Engineer: A leucine on one helix of our target, a bacterial DUF433 domain-containing protein, lies beneath the CDR2 of a nanobody binder.

The target is: MTNPLLARITSDPAIFGGKPIIRGQRFAVEHLLGYLSAGMSEAELLEQFPFLEPDDVKAALLYAGKLSGMTRMSGAAVGAASEEAEAPAR

The starting nanobody is: QLQLVESGGGLVQAGGSMRLSCAASGSISILIMGWHRQAPGKQRELVAAIAGDITIYDDSVKGRFTISRDNTKNTVYLQMNSLKVEDTAVYYCARIRLSSGTLTSYWGQGTQVTVSS

Analyst: That is target Leu61, numbering each chain sequentially rather than by an antibody scheme. All structures and binding outcomes here are computed, not measured. Each round mutates the baseline, the best binder so far.

Engineer: Binder Ile32 touches target Leu33, and Ile96 touches target Ala64 and Ser68. Does I32V/I96L make a stronger partner?

Analyst: No, a weaker one is predicted. No reliable pose emerges, so contacts cannot explain why.

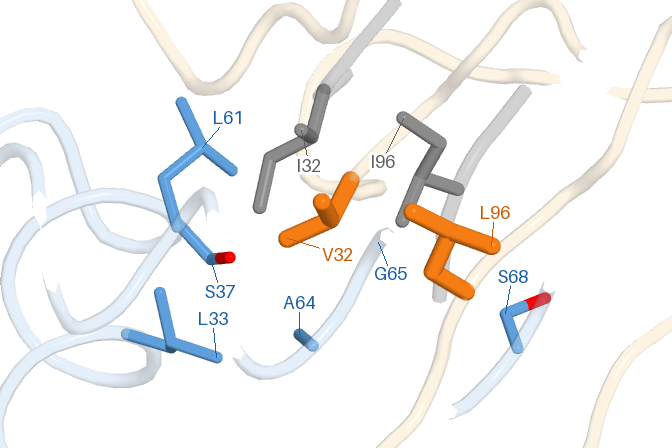
I32V/I96L near target Leu33, Ala64 and Ser68, with old side chains gray, new ones orange and target residues blue. These views use one predicted model apiece and draw its polar contacts as dashes; the text follows the consensus of the predictions, so the two can differ.

Engineer: Is I32V/I56L an improvement? Ile56 rests on target Lys58, Leu61 and Leu62.

Analyst: No, a predicted step backward, again without a dependable pose. The shared I32V is a suspect, but it is not isolated.

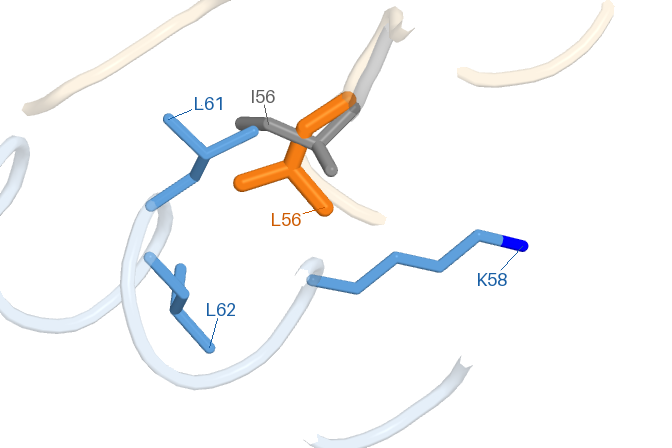
I56L beside target Lys58, Leu61 and Leu62.

Engineer: Ser100's backbone hydrogen-bonds to target Glu30, and Leu103 touches target Leu67 and Ser68. Is S100T/L103H favourable or unfavourable?

Analyst: Unfavourable in the model, with placement uncertain. Polar histidine may suit target Leu67 less well than leucine does.

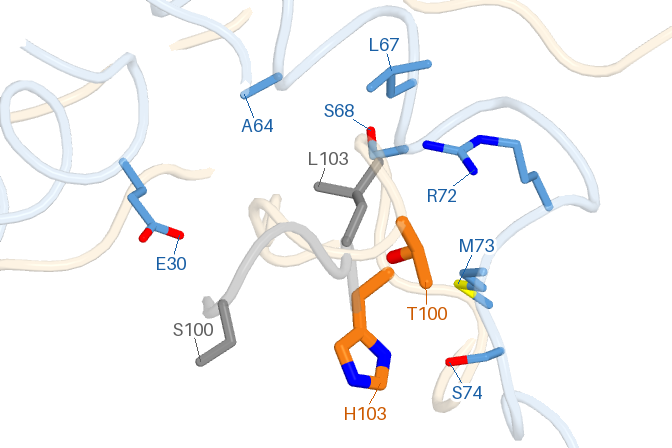
S100T/L103H laid onto the earlier pose, near target Glu30, Leu67 and Ser68.

Engineer: Ile54 meets target Leu36, Glu42 and Val57, beside Ile56's patch. Does I54D/I56Y leave binding unchanged?

Analyst: No, predicted binding drops sharply, with no trustworthy pose. Aspartate would bring negative charge to a greasy patch beside a glutamate, and tyrosine may be too bulky.

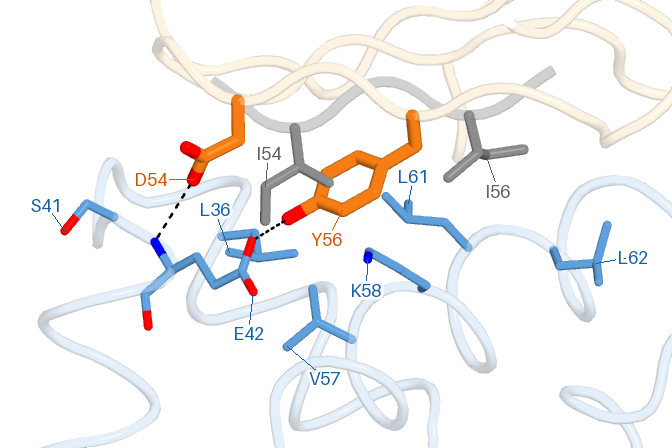
I54D/I56Y near target Leu36, Glu42, Val57 and Leu61.

Engineer: Does I32L/L103K improve complementarity where the old residues meet target Leu33, Leu67 and Ser68?

Analyst: No, modelled binding worsens greatly, and the pose is unresolved. Burying lysine's charge against target Leu67 could be costly.

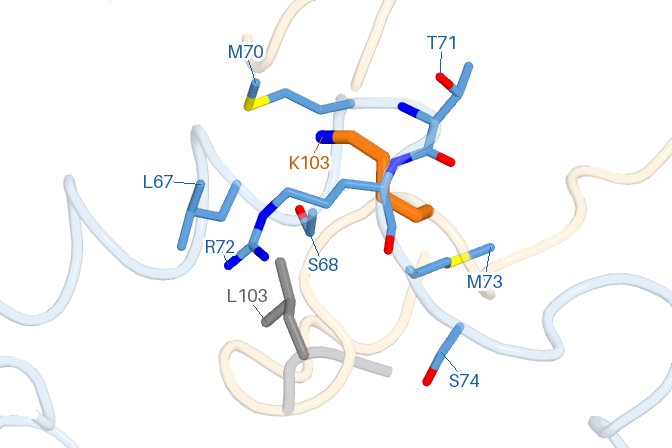
L103K laid onto the earlier pose, near target Leu67, Ser68 and Met73.

Engineer: Leu98 touches target Val29, Glu30 and Leu33, sharing the last with binder Ile32. Does I32M/L98F reduce affinity?

Analyst: No, predicted affinity seems steady, so the baseline stays. Met32 additionally reaches target Leu61 and Ala64, and Phe98 reaches target Pro20 and Tyr63. However, the binder shifts and its Ala49 leaves target Leu61, perhaps offsetting the extra packing.

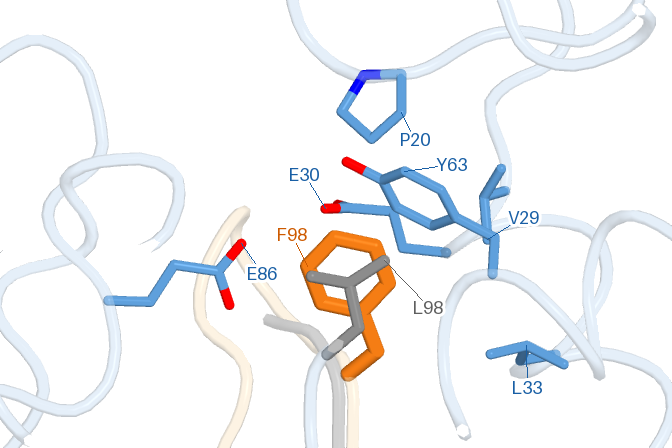
L98F among target Pro20, Val29, Glu30, Leu33 and Tyr63.

Engineer: Neither Gly52 nor Thr102 holds a lasting target contact. Does G52S/T102R make a stronger partner?

Analyst: Yes, a stronger one is predicted, and it becomes the baseline. Ser52 touches target Leu36 and hydrogen-bonds to the target's Met40 backbone. Binder Asp53 now meets target Ser41 and bonds to the target's Glu42 backbone. Arg102 finds no stable partner, so serine is the likelier contributor.

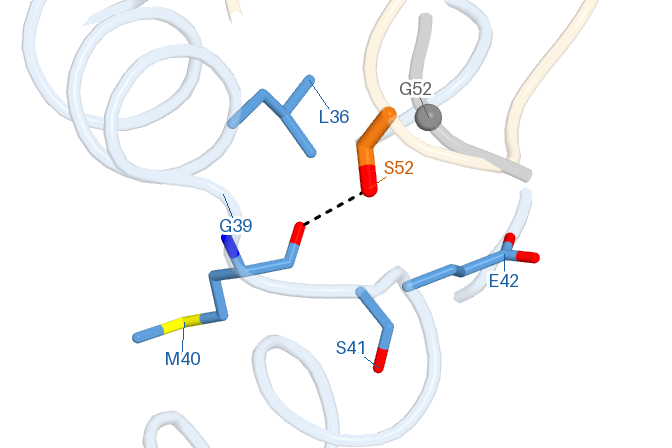
G52S beside target Leu36, Met40, Ser41 and Glu42.

Engineer: With Asp53 so engaged and Arg102 free, is D53T/R102N an improvement?

Analyst: No, a predicted step backward. Neither new residue holds the target, Ser52 loses its hydrogen bond, and binder Ala51 leaves target Leu36. Aspartate may brace this whole turn.

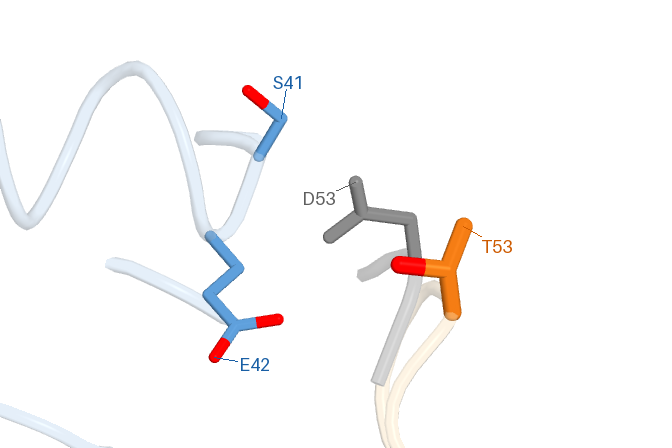
D53T beside target Ser41 and Glu42.

Engineer: Ile30 meets target Ser37 through packing and a backbone hydrogen bond, while Ile54 still contacts target Leu36, Glu42 and Val57. Is I30G/I54V favourable or unfavourable?

Analyst: Strongly favourable in the prediction, and both carry forward. Gly30 keeps only the bond. Val54 retains its neighbours and adds target Leu61, and Thr55's backbone bonds to target Lys58, though binder Leu98 leaves target Leu33. Smaller side chains may let the binder settle closer.

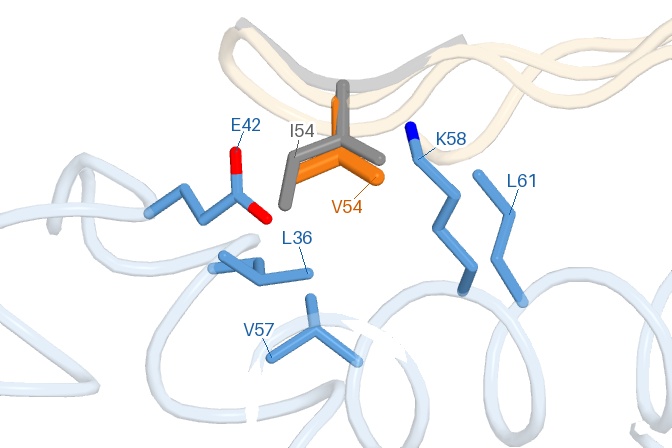
I54V among target Leu36, Glu42, Val57 and Leu61.

Engineer: Gly30 bonds to target Ser37, and Arg102 grazes target Glu86. Does G30K/R102E leave binding unchanged?

Analyst: No, computed binding falls steeply. Both contacts vanish, the pose moves, and binder His36 loses a hydrogen bond to the target's Gly69 backbone. Lysine may fit the loop poorly, or Glu102 may repel target Glu86.

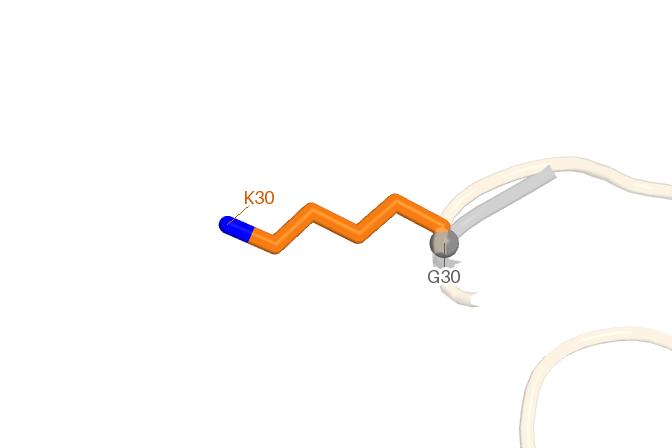
G30K with the old binder laid onto the new pose and no target residue close enough to draw.

Engineer: Ile32 sits against target Leu33, and Val54 against the patch around target Val57. Does I32A/V54R improve complementarity?

Analyst: No, predicted binding worsens greatly, leaving no credible pose. Alanine probably gives up packing, while arginine brings bulk and charge to a largely nonpolar site.

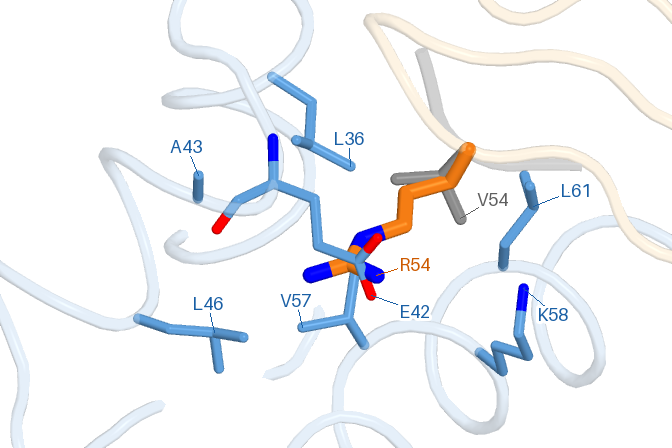
V54R laid onto the earlier pose, near target Leu36, Glu42 and Val57.

Engineer: Ile32 still touches target Leu33, and Ser105 hydrogen-bonds to target Ser68. Does I32L/S105A reduce affinity?

Analyst: No, predicted affinity seems to increase, making this the baseline. Leu32 spans target Leu33 and Leu61, and Ala105 meets target Met73. The binder shifts, losing its bonds to target Ser37 and Gly69 and its Ala49 contact, so nonpolar packing may outweigh those losses. This also points to L103K as the trouble in I32L/L103K, although the background differs.

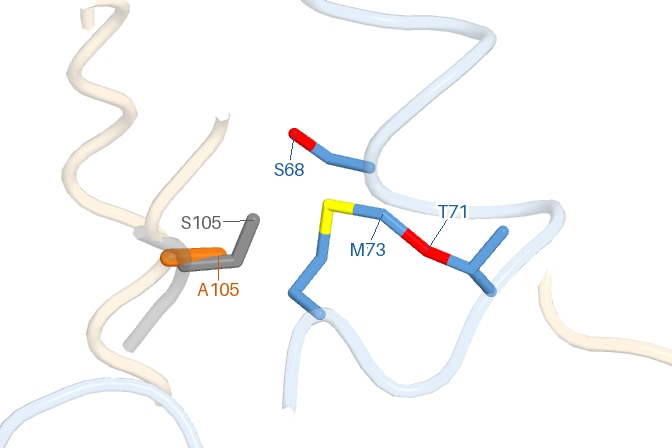
S105A near target Ser68, Thr71 and Met73.

Engineer: Ser52 engages target Leu36 and Met40, and Tyr106 leans on target Glu84. Does S52F/Y106N make a stronger partner?

Analyst: No, a weaker one is expected. In a shifted pose, Phe52 lies against target Leu36, Gly39, Met40 and Ser41 but lacks serine's hydrogen bond, and Asn106 holds nothing. Either loss could matter.

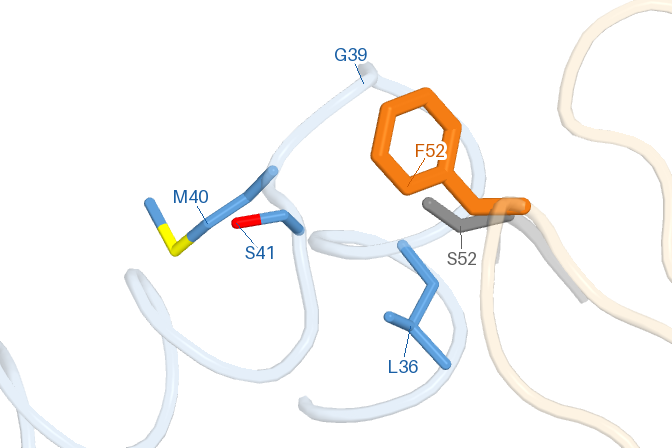
S52F beside target Leu36, Gly39, Met40 and Ser41.

Engineer: Is S52N/T104S an improvement? It replaces the same serine, plus a threonine that brushes target Ser82.

Analyst: No, a predicted step backward. Asn52 bonds to the target backbone at Gly39 and Met40, yet Ser104 is unengaged and Leu32 loses target Leu33 and Leu61. A larger residue at 52 may compromise packing elsewhere.

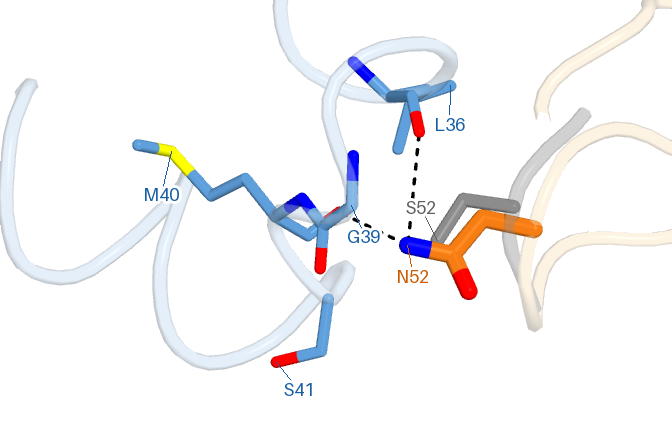
S52N beside target Leu36, Gly39 and Met40.

Engineer: Thr55's backbone bonds to target Lys58, and Ala105 touches target Met73. Is T55S/A105M favourable or unfavourable?

Analyst: Strongly unfavourable in the model. The binder moves, Ser55 merely skims target Lys58 and Leu61, and Met105 trades target Met73 for Ser68. Methionine may be too long, and threonine's branching may have steadied the strand.

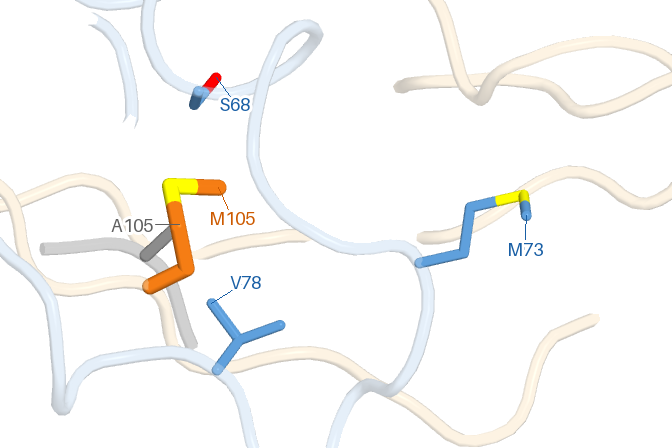
A105M near target Ser68, Met73 and Val78.

Engineer: Asp53 holds target Ser41 and Glu42, and Gly101's backbone bonds to target Glu30. Does D53E/G101P leave binding unchanged?

Analyst: No, predicted binding goes far down. Glu53 keeps only target Ser41, Pro101 disengages, and Ser52 loses its bond. The altered pose adds contacts, including a salt bridge from binder Arg97 to target Glu86, apparently without compensating. Proline lacks a backbone NH to donate, and glutamate may overreach.

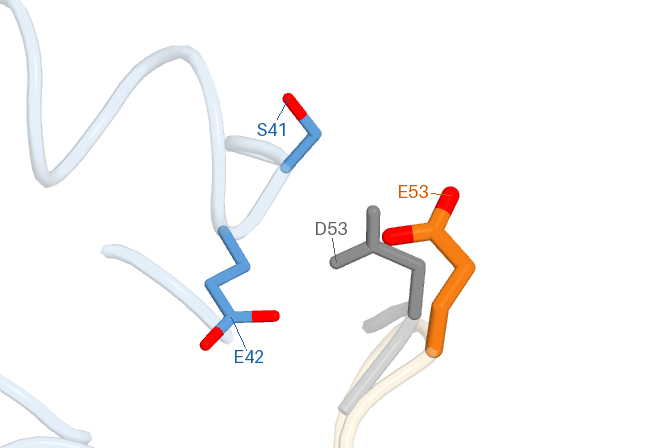
D53E beside target Ser41 and Glu42.

Engineer: Ile50 grazes target Leu61, and Leu103 now rests on target Leu67 and Met73. Does I50M/L103W improve complementarity?

Analyst: No, modelled binding worsens greatly. Met50 remains marginal, while Trp103 leaves target Met73 and lies against target Tyr63, Ala64 and Leu67. Binder Arg44 picks up that methionine as the pose changes, suggesting the large ring displaces the binder.

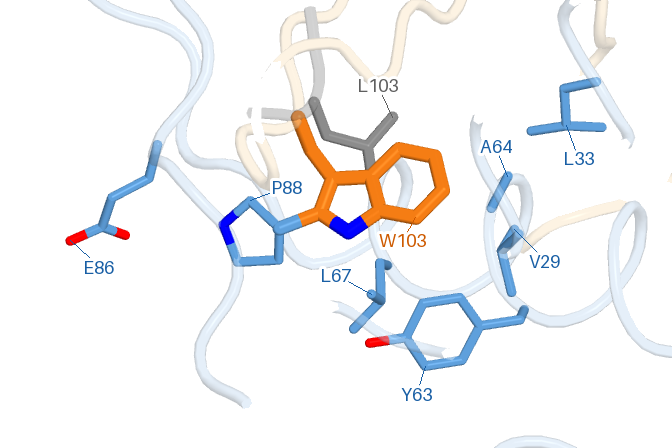
L103W near target Tyr63, Ala64 and Leu67.

Engineer: Which design is best overall?

Analyst: The one carrying I30G/I32L/G52S/I54V/T102R/S105A, with a confidently modelled interface and far better predicted binding than the start.

Its sequence is: QLQLVESGGGLVQAGGSMRLSCAASGSISGLLMGWHRQAPGKQRELVAAIASDVTIYDDSVKGRFTISRDNTKNTVYLQMNSLKVEDTAVYYCARIRLSSGRLTAYWGQGTQVTVSS

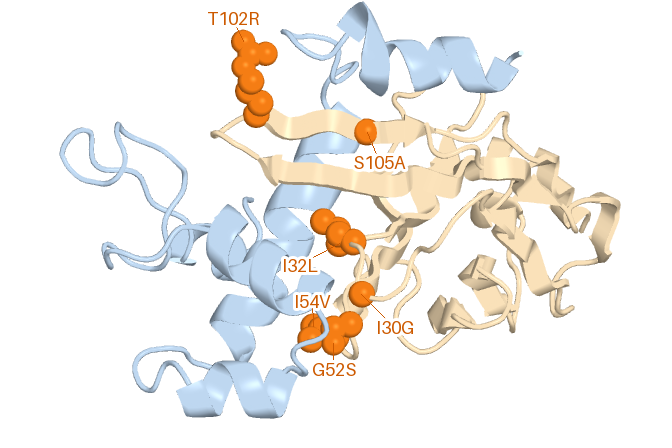
The final complex, with the target pale blue, the binder pale orange and side chains that differ from the start as orange spheres.

Engineer: What does this target want from a binder?

Analyst: The predictions favor moderately sized aliphatic side chains on its helices. Binder Leu32, Val54 and Ile56 surround target Leu61, Ile96 and Leu98 cover target Ala64 and Val29 respectively, and Leu103 and a small Ala105 meet target Met73. The binder's framework adds His36, Leu46 and Trp107 along target Gly65 to Ser68.

They also favor short polar residues, binder Ser52 and Asp53, bonding to the target backbone at Met40 and Glu42. The binder's own backbone bonds from Thr55 to target Lys58, and from Ser100 and Gly101 to target Glu30.

Because mutations come in pairs, individual preferences remain inferences. Still, the predictions argue against charge at binder positions 54 and 103, lysine replacing Gly30, shrinking 32, enlarging 52, 53, 103 or 105, and proline at 101. Extra contacts tend not to help when they cost existing packing or hydrogen bonds.